User: An isoleucine on a strand near the target's C-terminus lies against this nanobody's CDR3 loop. The target is a Tox-REase-5 domain-containing protein from the Rhodococcus erythropolis group.

Target: DITLLASERGQSQSVATGSFLSRRRQEIASMFDQNGNLTPNAAFQQLVTGVDPAFTYYLPAPFRPTGRISIDNWIRELNILQEVKGNYDMLFRPHVPDFMRDNIVDGMLEQAERQVRAIALAGSDAHLQWVFLQEQAAQIMEDAFDEVIGLENINIIVFGGE

Starting nanobody, numbered sequentially: QVQLVETGGGLVQAGGSLRLSCAASGNILNIVLSGWFRQAPGKQRELVAAITDGGSTKYADSVKGRFTISRDNTKGSVYLQMNSLKPEDTAVYYCAALQRARPNLFKQYWGRGTQVTVSS

Predicted structure:
């Protein structure tokens, strides 16, 4: 069912148009390493979204100092918003202290909460996906999202290119 | 685990037709969504058409009435019939599939793409 991929409530669409989403060019320098090549995370984002990683979508977020939060991609026809997560070895590498892993998980939970909140404030039926390069990171965060009210409906996607 | 291979691309004159095929191999169980995306040079990749395992479809506004997506559930093959082609349809077309591994965890697969070029 297309509703599963776009929204669990996708039968009647509220406005999830470009009027609350703006696409803007970000600072390019953060995307390149010292040799002028795209960083691995920027390259993965480009692979997943098909868009120049210097661009992002912004949602209004009056609860933020900047007034905005970012989303990496929008599949308009399905009303899907995507967050892309590349290399997060620290979530599952052996011998990483628990507090470091917990800090990363907490940061992602906070990011997801901000995104869900901004979508809700916009009155949007958009469905939020988090797309991971690494299956272990995806599994950790799927479990974490299941434990938090309001985040349990975020679909976790693992890029299957092995 | 799943490999997707597109065929059927090529060069065609404006007003013509092409039929793209996407063959899926490997563990094709639980593919819940399949679709076609396209990307022209310098442009954002966009959804062209999507189809669920239950047969529900969605199309980009720019292709409605001209393109038809279909699926063979027994083979896992997905097709895109493209009629009344325009030069604007020139792009690399990618097949994609979404496989459910857990209730809220999915695996996404992409083909390597096939070039469609529409000359005026």
């Amino acid at each position: 069912d297309i509703t599963l991929l776009a929204s669990e409530r996708g039968q009647s669409q509220s406005v999830a148009t470009g009027s609350f989403l703006s696409r803007r060019r970000q600072e390019i320098a953060s995307m390149f390493d010292q040799n002028g090549n795209l960083t691995p995370n920027a390259a993965f984002q480009q692979l997943v979204t098909g868009v120049d990683p210097a661009f992002t979508y912004y949602l209004p977020a009056p609860f933020r100092p900047t007034g905005r939060i970012s989303i990496d991609n929008w599949i308009r026809e399905l009303n899907i918003l995507q967050e892309v997560k590349g290399n997060y070895d620290m979530l599952f590498r052996p011998h990483v202290p628990d507090f470091m892993r917990d800090n990363i998980v907490d940061g992602m939970l906070e990011q997801a909460e901000r995104q869900v909140r901004a979508i809700a404030l916009a009155g949007s039926d958009a469905h939020l996906q988090w797309v991971f390069l690494q299956e272990q990171a995806a599994q950790i965060m799927e479990d974490a999202f299941d434990e938090v009210i309001g985040l349990e409906n975020i679909n976790i996607i693992v890029f299957g290119g092995e | 685990q799943v490999q997707l291979v597109e065929t059927g691309g090529g060069l065609v004159q404006a007003g013509g037709s092409l039929r793209l095929s996407c063959a899926a191999s490997g563990n094709i169980l639980n593919i819940v969504l399949s679709g076609w995306f396209r990307q022209a040079p310098g442009k954002q990749r966009e959804l062209v058409a999507a189809i669920t395992d239950g047969g529900s479809t969605k199309y980009a506004d720019s292709v409605k009435g001209r393109f038809t997506i279909s699926r063979d559930n027994t083979k896992g093959s997905v097709y895109l019939q493209m009629n009344s082609l325009k030069p604007e349809d020139t792009a690399v077309y990618y097949c994609a599939a979404l496989q459910r591994a857990r209730p809220n965890l999915f695996k996404q697969y992409w083909g390597r793409g096939t070039q469609v070029t529409v000359s005026s």

Advisor: That is target Ile157, and CDR3 pairs with its strand backbone to backbone. Every structure and binding effect here is computed, not measured. Each variant modifies the incumbent, the best design so far.

User: Would the changes Leu105Asn and Gln108Ser be expected to raise or lower binding? In CDR3, Leu105 packs on target Glu142, Ile156 and Val158, and Gln108 on Ile157.

Advisor: They are predicted to lower it sharply. No reliable pose emerges. These small polar side chains may cover the strand poorly.

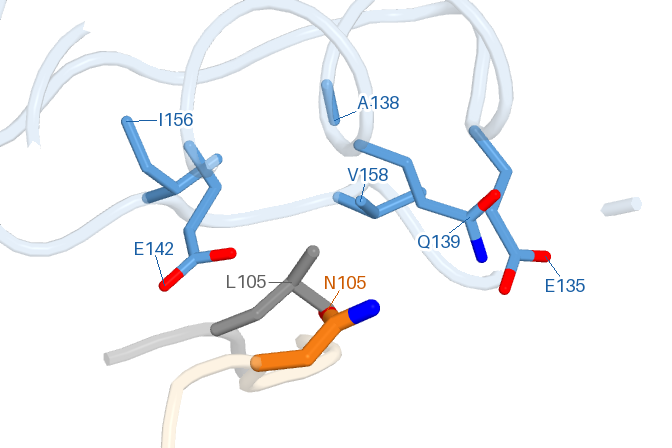
Leu105Asn overlaid on the incumbent's pose near target Glu142 and Val158, with the old side chain gray, the new orange and the target blue. Here and below, any dashes link polar atoms that lie close in one sampled model; the description keeps to bonds found in a majority of the models.

User: Are Arg100Asn and Tyr109Leu predicted to hold the target more firmly? Arg100 has no lasting contact, while Tyr109 rests on target Gly160.

Advisor: No, far less firmly, by prediction. The placement becomes uncertain, and the contacts don't reveal why.

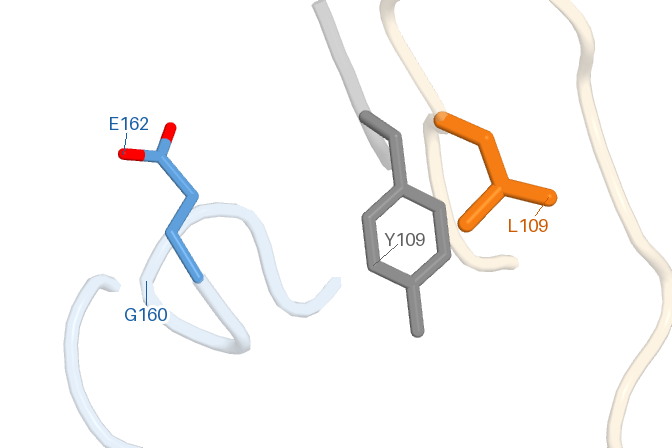
Tyr109Leu near target Gly160 and Glu162.

User: What's the verdict on Arg102Trp with Asn104Thr? Arg102 forms salt bridges with target Glu142 and Asp143, and Asn104 hydrogen-bonds to the backbone of Glu152 and Ile156.

Advisor: Unfavourable, with much weaker predicted binding and no dependable pose. Removing a positive charge beside acidic residues is one plausible cause.

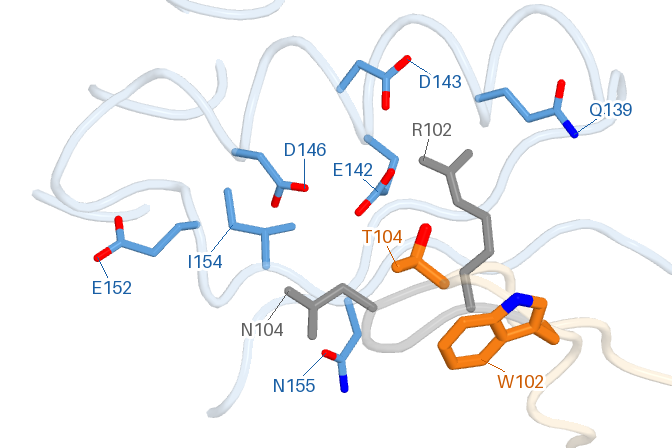
Arg102Trp and Asn104Thr overlaid near target Glu142, Asp143 and Glu152.

User: Which way would Asn104Arg and Phe106Tyr move predicted binding? Asn104 makes those backbone bonds, and Phe106 lies on target Asn155 and Ile157.

Advisor: Upward, most likely, making this the incumbent. Arg104 forms a salt bridge with target Asp146 and hydrogen-bonds to the backbone of Leu151, Glu152 and Ile154, although Arg102 loses Asp143. Tyr106 keeps the old contacts, so arginine's reach and charge seem the likelier explanation.

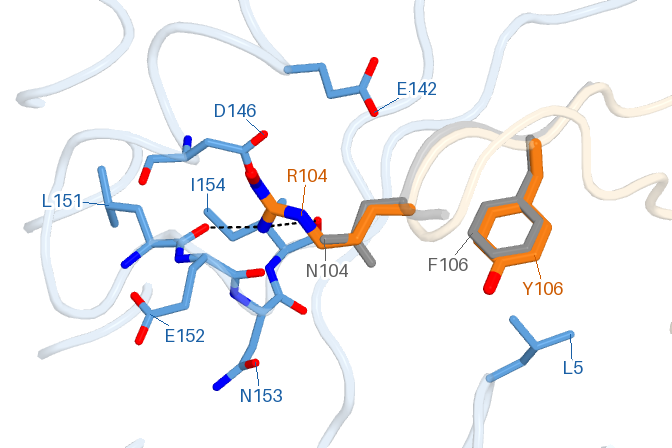
Asn104Arg and Phe106Tyr near target Asp146, Glu152 and Ile154.

User: Is the modelled grip firmer with Arg104Ile and Leu105Val? Arg104 holds target Asp146, and Leu105 touches Glu142, Ile156 and Val158.

Advisor: No, it is predicted to be far weaker, with no settled pose. Isoleucine cannot form the salt bridge, and valine has less reach than leucine.

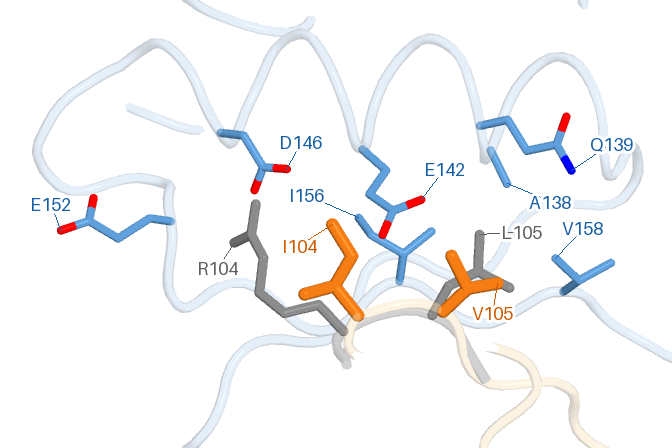
Arg104Ile and Leu105Val overlaid near target Glu142, Asp146 and Val158.

User: And the verdict on Arg104Ile with Gln108Asn? Arg104 also bonds to the target loop around Glu152, and Gln108 pairs with the backbone of Val158 and Gly160.

Advisor: Strongly unfavourable in the prediction, again without a trustworthy pose. The shared loss of Arg104 is suggestive, though neither variant isolates it.

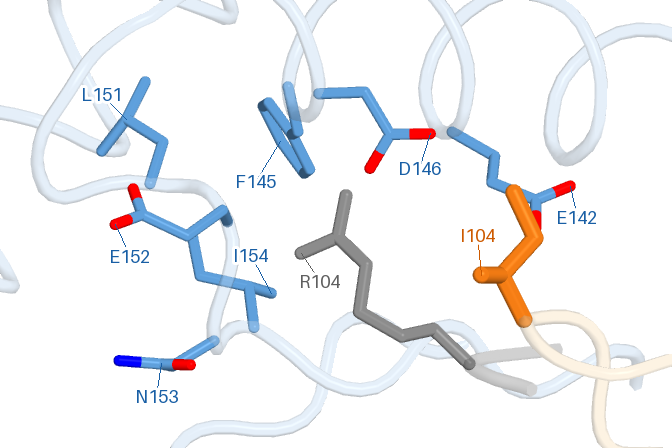
Arg104Ile overlaid near target Asp146 and Glu152.

User: Would Tyr106Gly and Tyr109Arg be expected to raise or lower binding? Tyr106 covers target Asn155 and Ile157, and Tyr109 covers Gly160 and Gly161.

Advisor: Neither, most likely, so the incumbent stays. Gly106 keeps the backbone pairing, Arg109 hydrogen-bonds to target Gly160, and binder Arg100 gains a salt bridge to target Asp1. These new contacts may offset the lost ring packing.

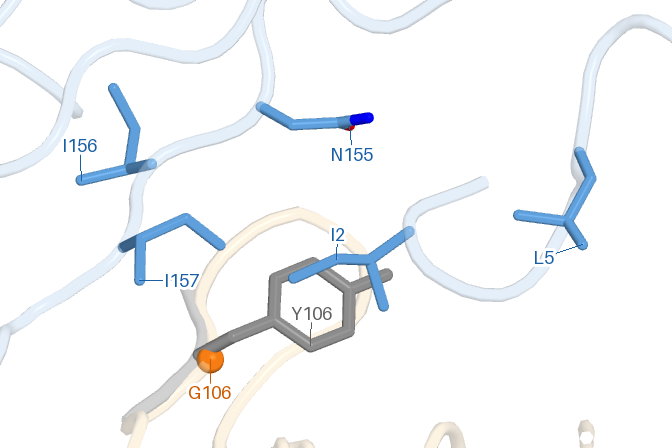
Tyr106Gly near target Asn155 and Ile157.

User: Are Leu98Ser and Arg104Gln expected to tighten the hold? Leu98, in CDR3, packs on target Ile157, and Arg104 reaches Asp146.

Advisor: No, the modelled hold is much looser. Ser98 merely grazes target Leu5, and Gln104 keeps only its backbone pairing with Ile156. Binder Arg102 regains target Asp143, apparently too little to replace the lost packing and bonds.

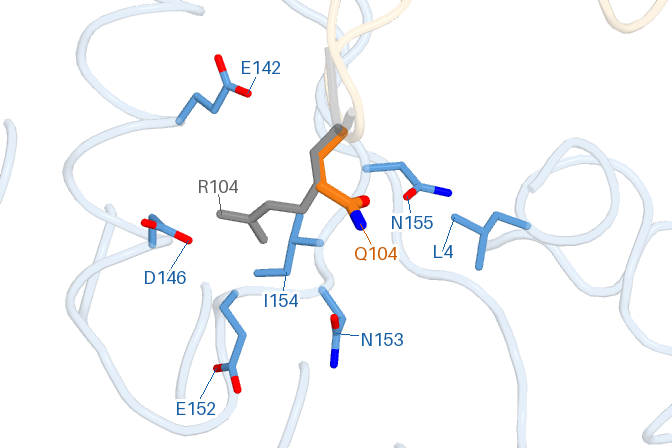
Arg104Gln near target Asp146 and Glu152.

User: How do Leu105Arg and Gln108Ile fare? Leu105 sits against target Glu142, Ile156 and Val158, and Gln108 against Ile157.

Advisor: Neutral: predicted binding barely moves, and neither is kept. Arg105 forms salt bridges with target Glu135 and Glu142, and Ile108 packs on Ile157 and Phe159. Binder Lys107 loses its bridge to Glu135, so gains and losses may cancel.

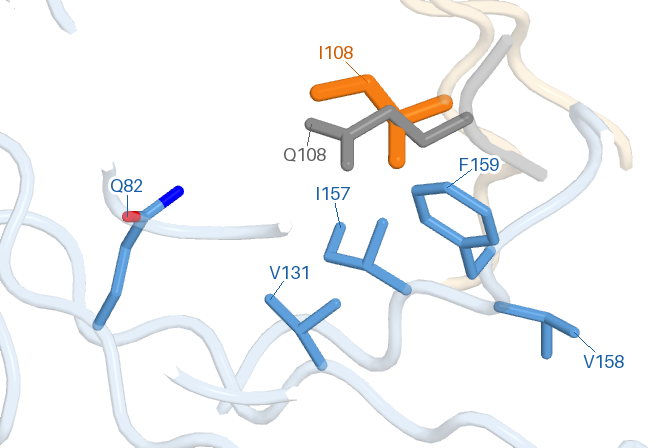
Gln108Ile near target Ile157 and Phe159.

User: What would Leu98Phe with Leu105Ser do to predicted binding? These leucines meet the target strand, at Ile157 and at Ile156 and Val158 respectively.

Advisor: Probably lower it greatly. No convincing pose is found. Phenylalanine may crowd its site, or serine may be too short to span the strand and neighbouring helix.

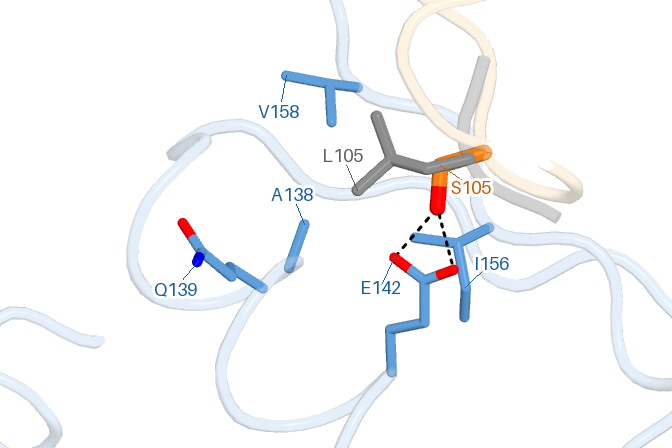
Leu105Ser near target Glu142, Ile156 and Val158.

User: Are Ser56Asn and Leu105Arg predicted to leave the target more firmly bound? Ser56, in CDR2, has no stable contact, and Leu105 packs between target Glu142 and the strand.

Advisor: Yes, more firmly by prediction, and this becomes the incumbent. Arg105 bridges to target Glu135 and Glu142, hydrogen-bonds to Gln139 and still packs on Ile156, which should suit this acidic helix. Asn56 only brushes target Leu4. Since Arg105 is neutral alongside Ile108, the accompanying change seems to matter.

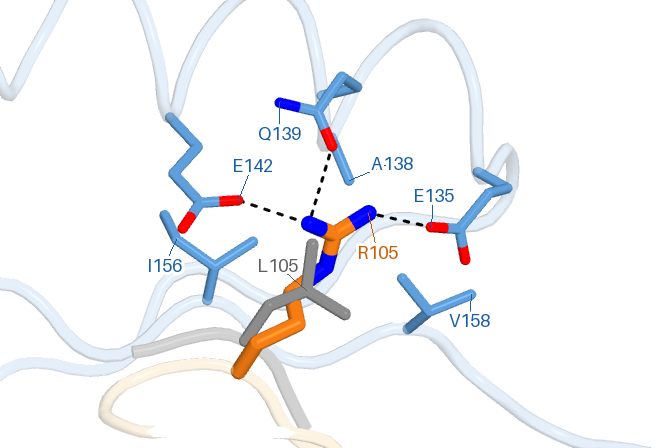
Leu105Arg near target Glu135, Gln139 and Glu142.

User: What's the verdict on Val32Trp and Leu98Met? Val32, in CDR1, makes no regular contact, and Leu98 rests on target Ile157.

Advisor: Unfavourable, with far weaker computed binding. Met98 still packs on Ile157 and Trp32 skims target Ile2, so the contacts leave the drop unexplained.

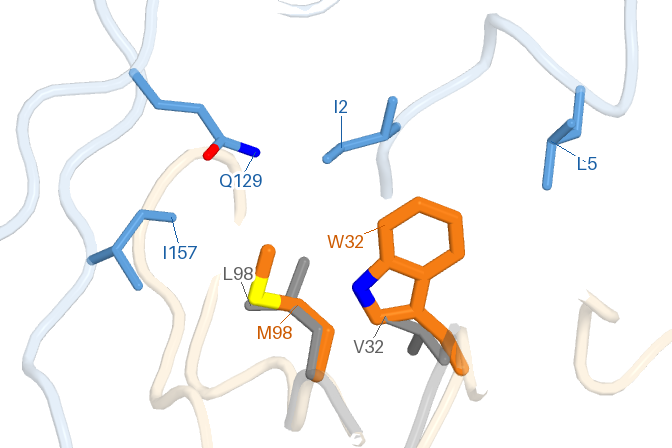
Val32Trp and Leu98Met near target Ile2 and Ile157.

User: Would Arg100Lys and Gln108Glu shift computed binding up or down? Arg100 has no persistent partner, while Gln108 touches target Ile157 and pairs with the strand.

Advisor: Neither, most likely, and the incumbent stands. Lys100 stays unengaged. Glu108 loses the packing but keeps its backbone bonds to target Val158 and Gly160, which may matter more here.

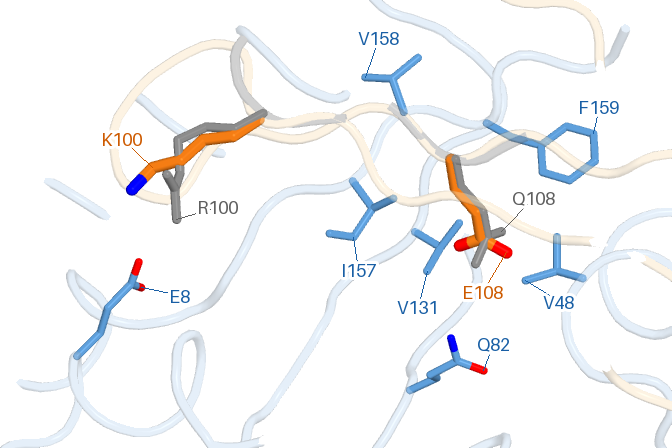
Arg100Lys and Gln108Glu near target Ile157 and Phe159.

User: Is the target expected to be held more firmly with Arg104Gly and Tyr106Phe? Arg104 now bridges to target Glu142 and Asp146, and Tyr106 lies on Asn155 and Ile157.

Advisor: No, far less firmly in the model, which finds no clear pose. The starting design accommodates Phe106, so suspicion falls on glycine, which removes the salt bridges and adds flexibility.

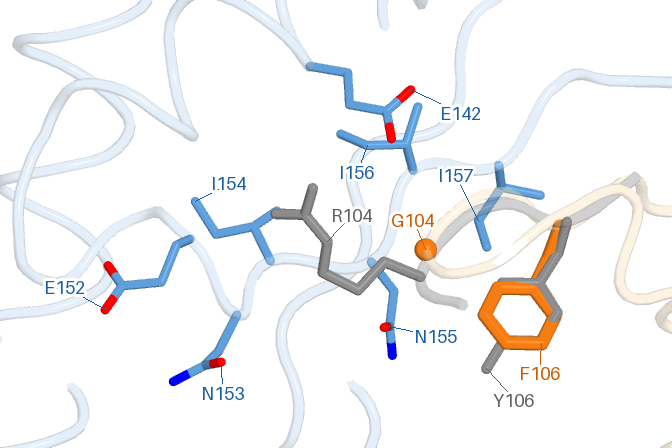
Arg104Gly and Tyr106Phe overlaid near target Glu142, Glu152 and Ile157.

User: What's the verdict on Lys107Tyr with Gln108Leu? Lys107 now only grazes target Glu135, Ile157 and Val158, and Gln108 packs on Ile157.

Advisor: Favourable: predicted binding improves, giving a new incumbent. Tyr107 hydrogen-bonds to target Glu135 and packs on it and Val158, while Leu108 keeps just the backbone pairing. A ring with a hydroxyl plausibly suits this partly greasy, partly acidic spot.

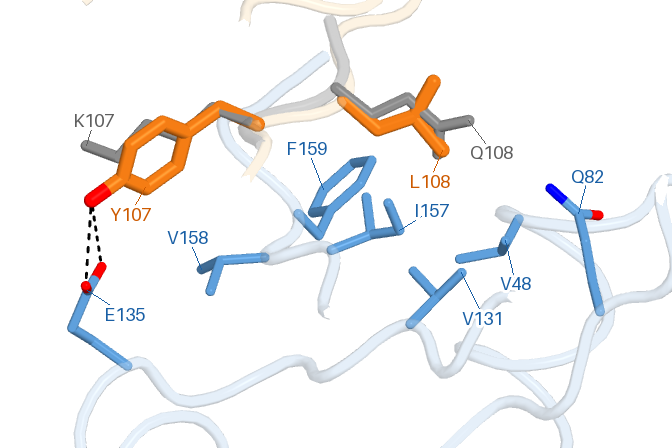
Lys107Tyr and Gln108Leu near target Glu135, Val158 and Phe159.

User: Would Ala50Asp and Leu98Glu be expected to raise or lower binding? Ala50, in CDR2, touches target Leu78, and Leu98 touches Ile157.

Advisor: They are predicted to lower it steeply, with no credible pose. Both put negative charge against hydrophobic side chains, where shedding water is probably costly.

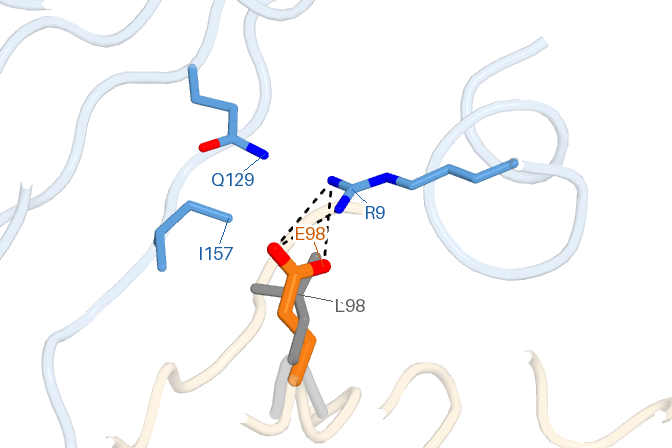
Leu98Glu near target Gln129 and Ile157.

User: Which design comes out best?

Advisor: The one carrying Ser56Asn, Asn104Arg, Leu105Arg, Phe106Tyr, Lys107Tyr and Gln108Leu, predicted to bind far better than the start.

Final nanobody: QVQLVETGGGLVQAGGSLRLSCAASGNILNIVLSGWFRQAPGKQRELVAAITDGGNTKYADSVKGRFTISRDNTKGSVYLQMNSLKPEDTAVYYCAALQRARPRRYYLYWGRGTQVTVSS

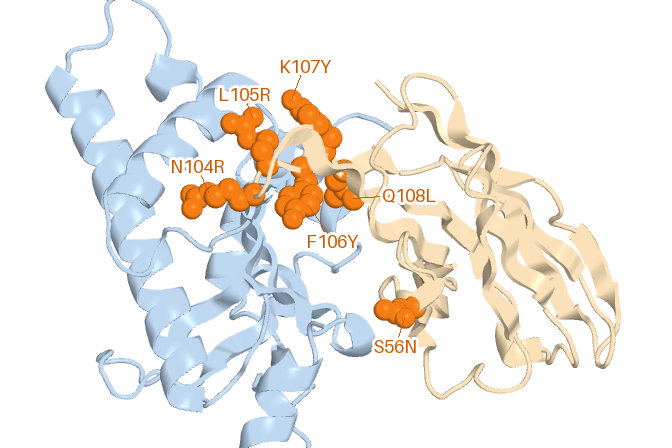
The final complex, with the target pale blue, the binder pale orange and changed side chains as orange spheres.

User: What does this target want from a binder?

Advisor: The predictions favour a CDR3 that pairs, through positions 104, 106 and 108, with the target backbone from Ile156 to Gly160. They favour arginines at binder positions 102, 104 and 105, facing the acidic helix from target Glu135 to Asp146, and tyrosine at 107 over target Glu135 and Val158. Leucine at 98 covers target Ile157, while binder Phe37, Leu47 and Ala50 meet the hydrophobic patch at target Ile75 and Leu78. Binder positions 106 and 108 tolerate varied side chains.

Because changes come in pairs, individual blame is inferred. Still, the predictions argue against replacing Leu98, trading Arg104 for a neutral residue, shortening the side chain at 105, or placing acids against the target's hydrophobic patches.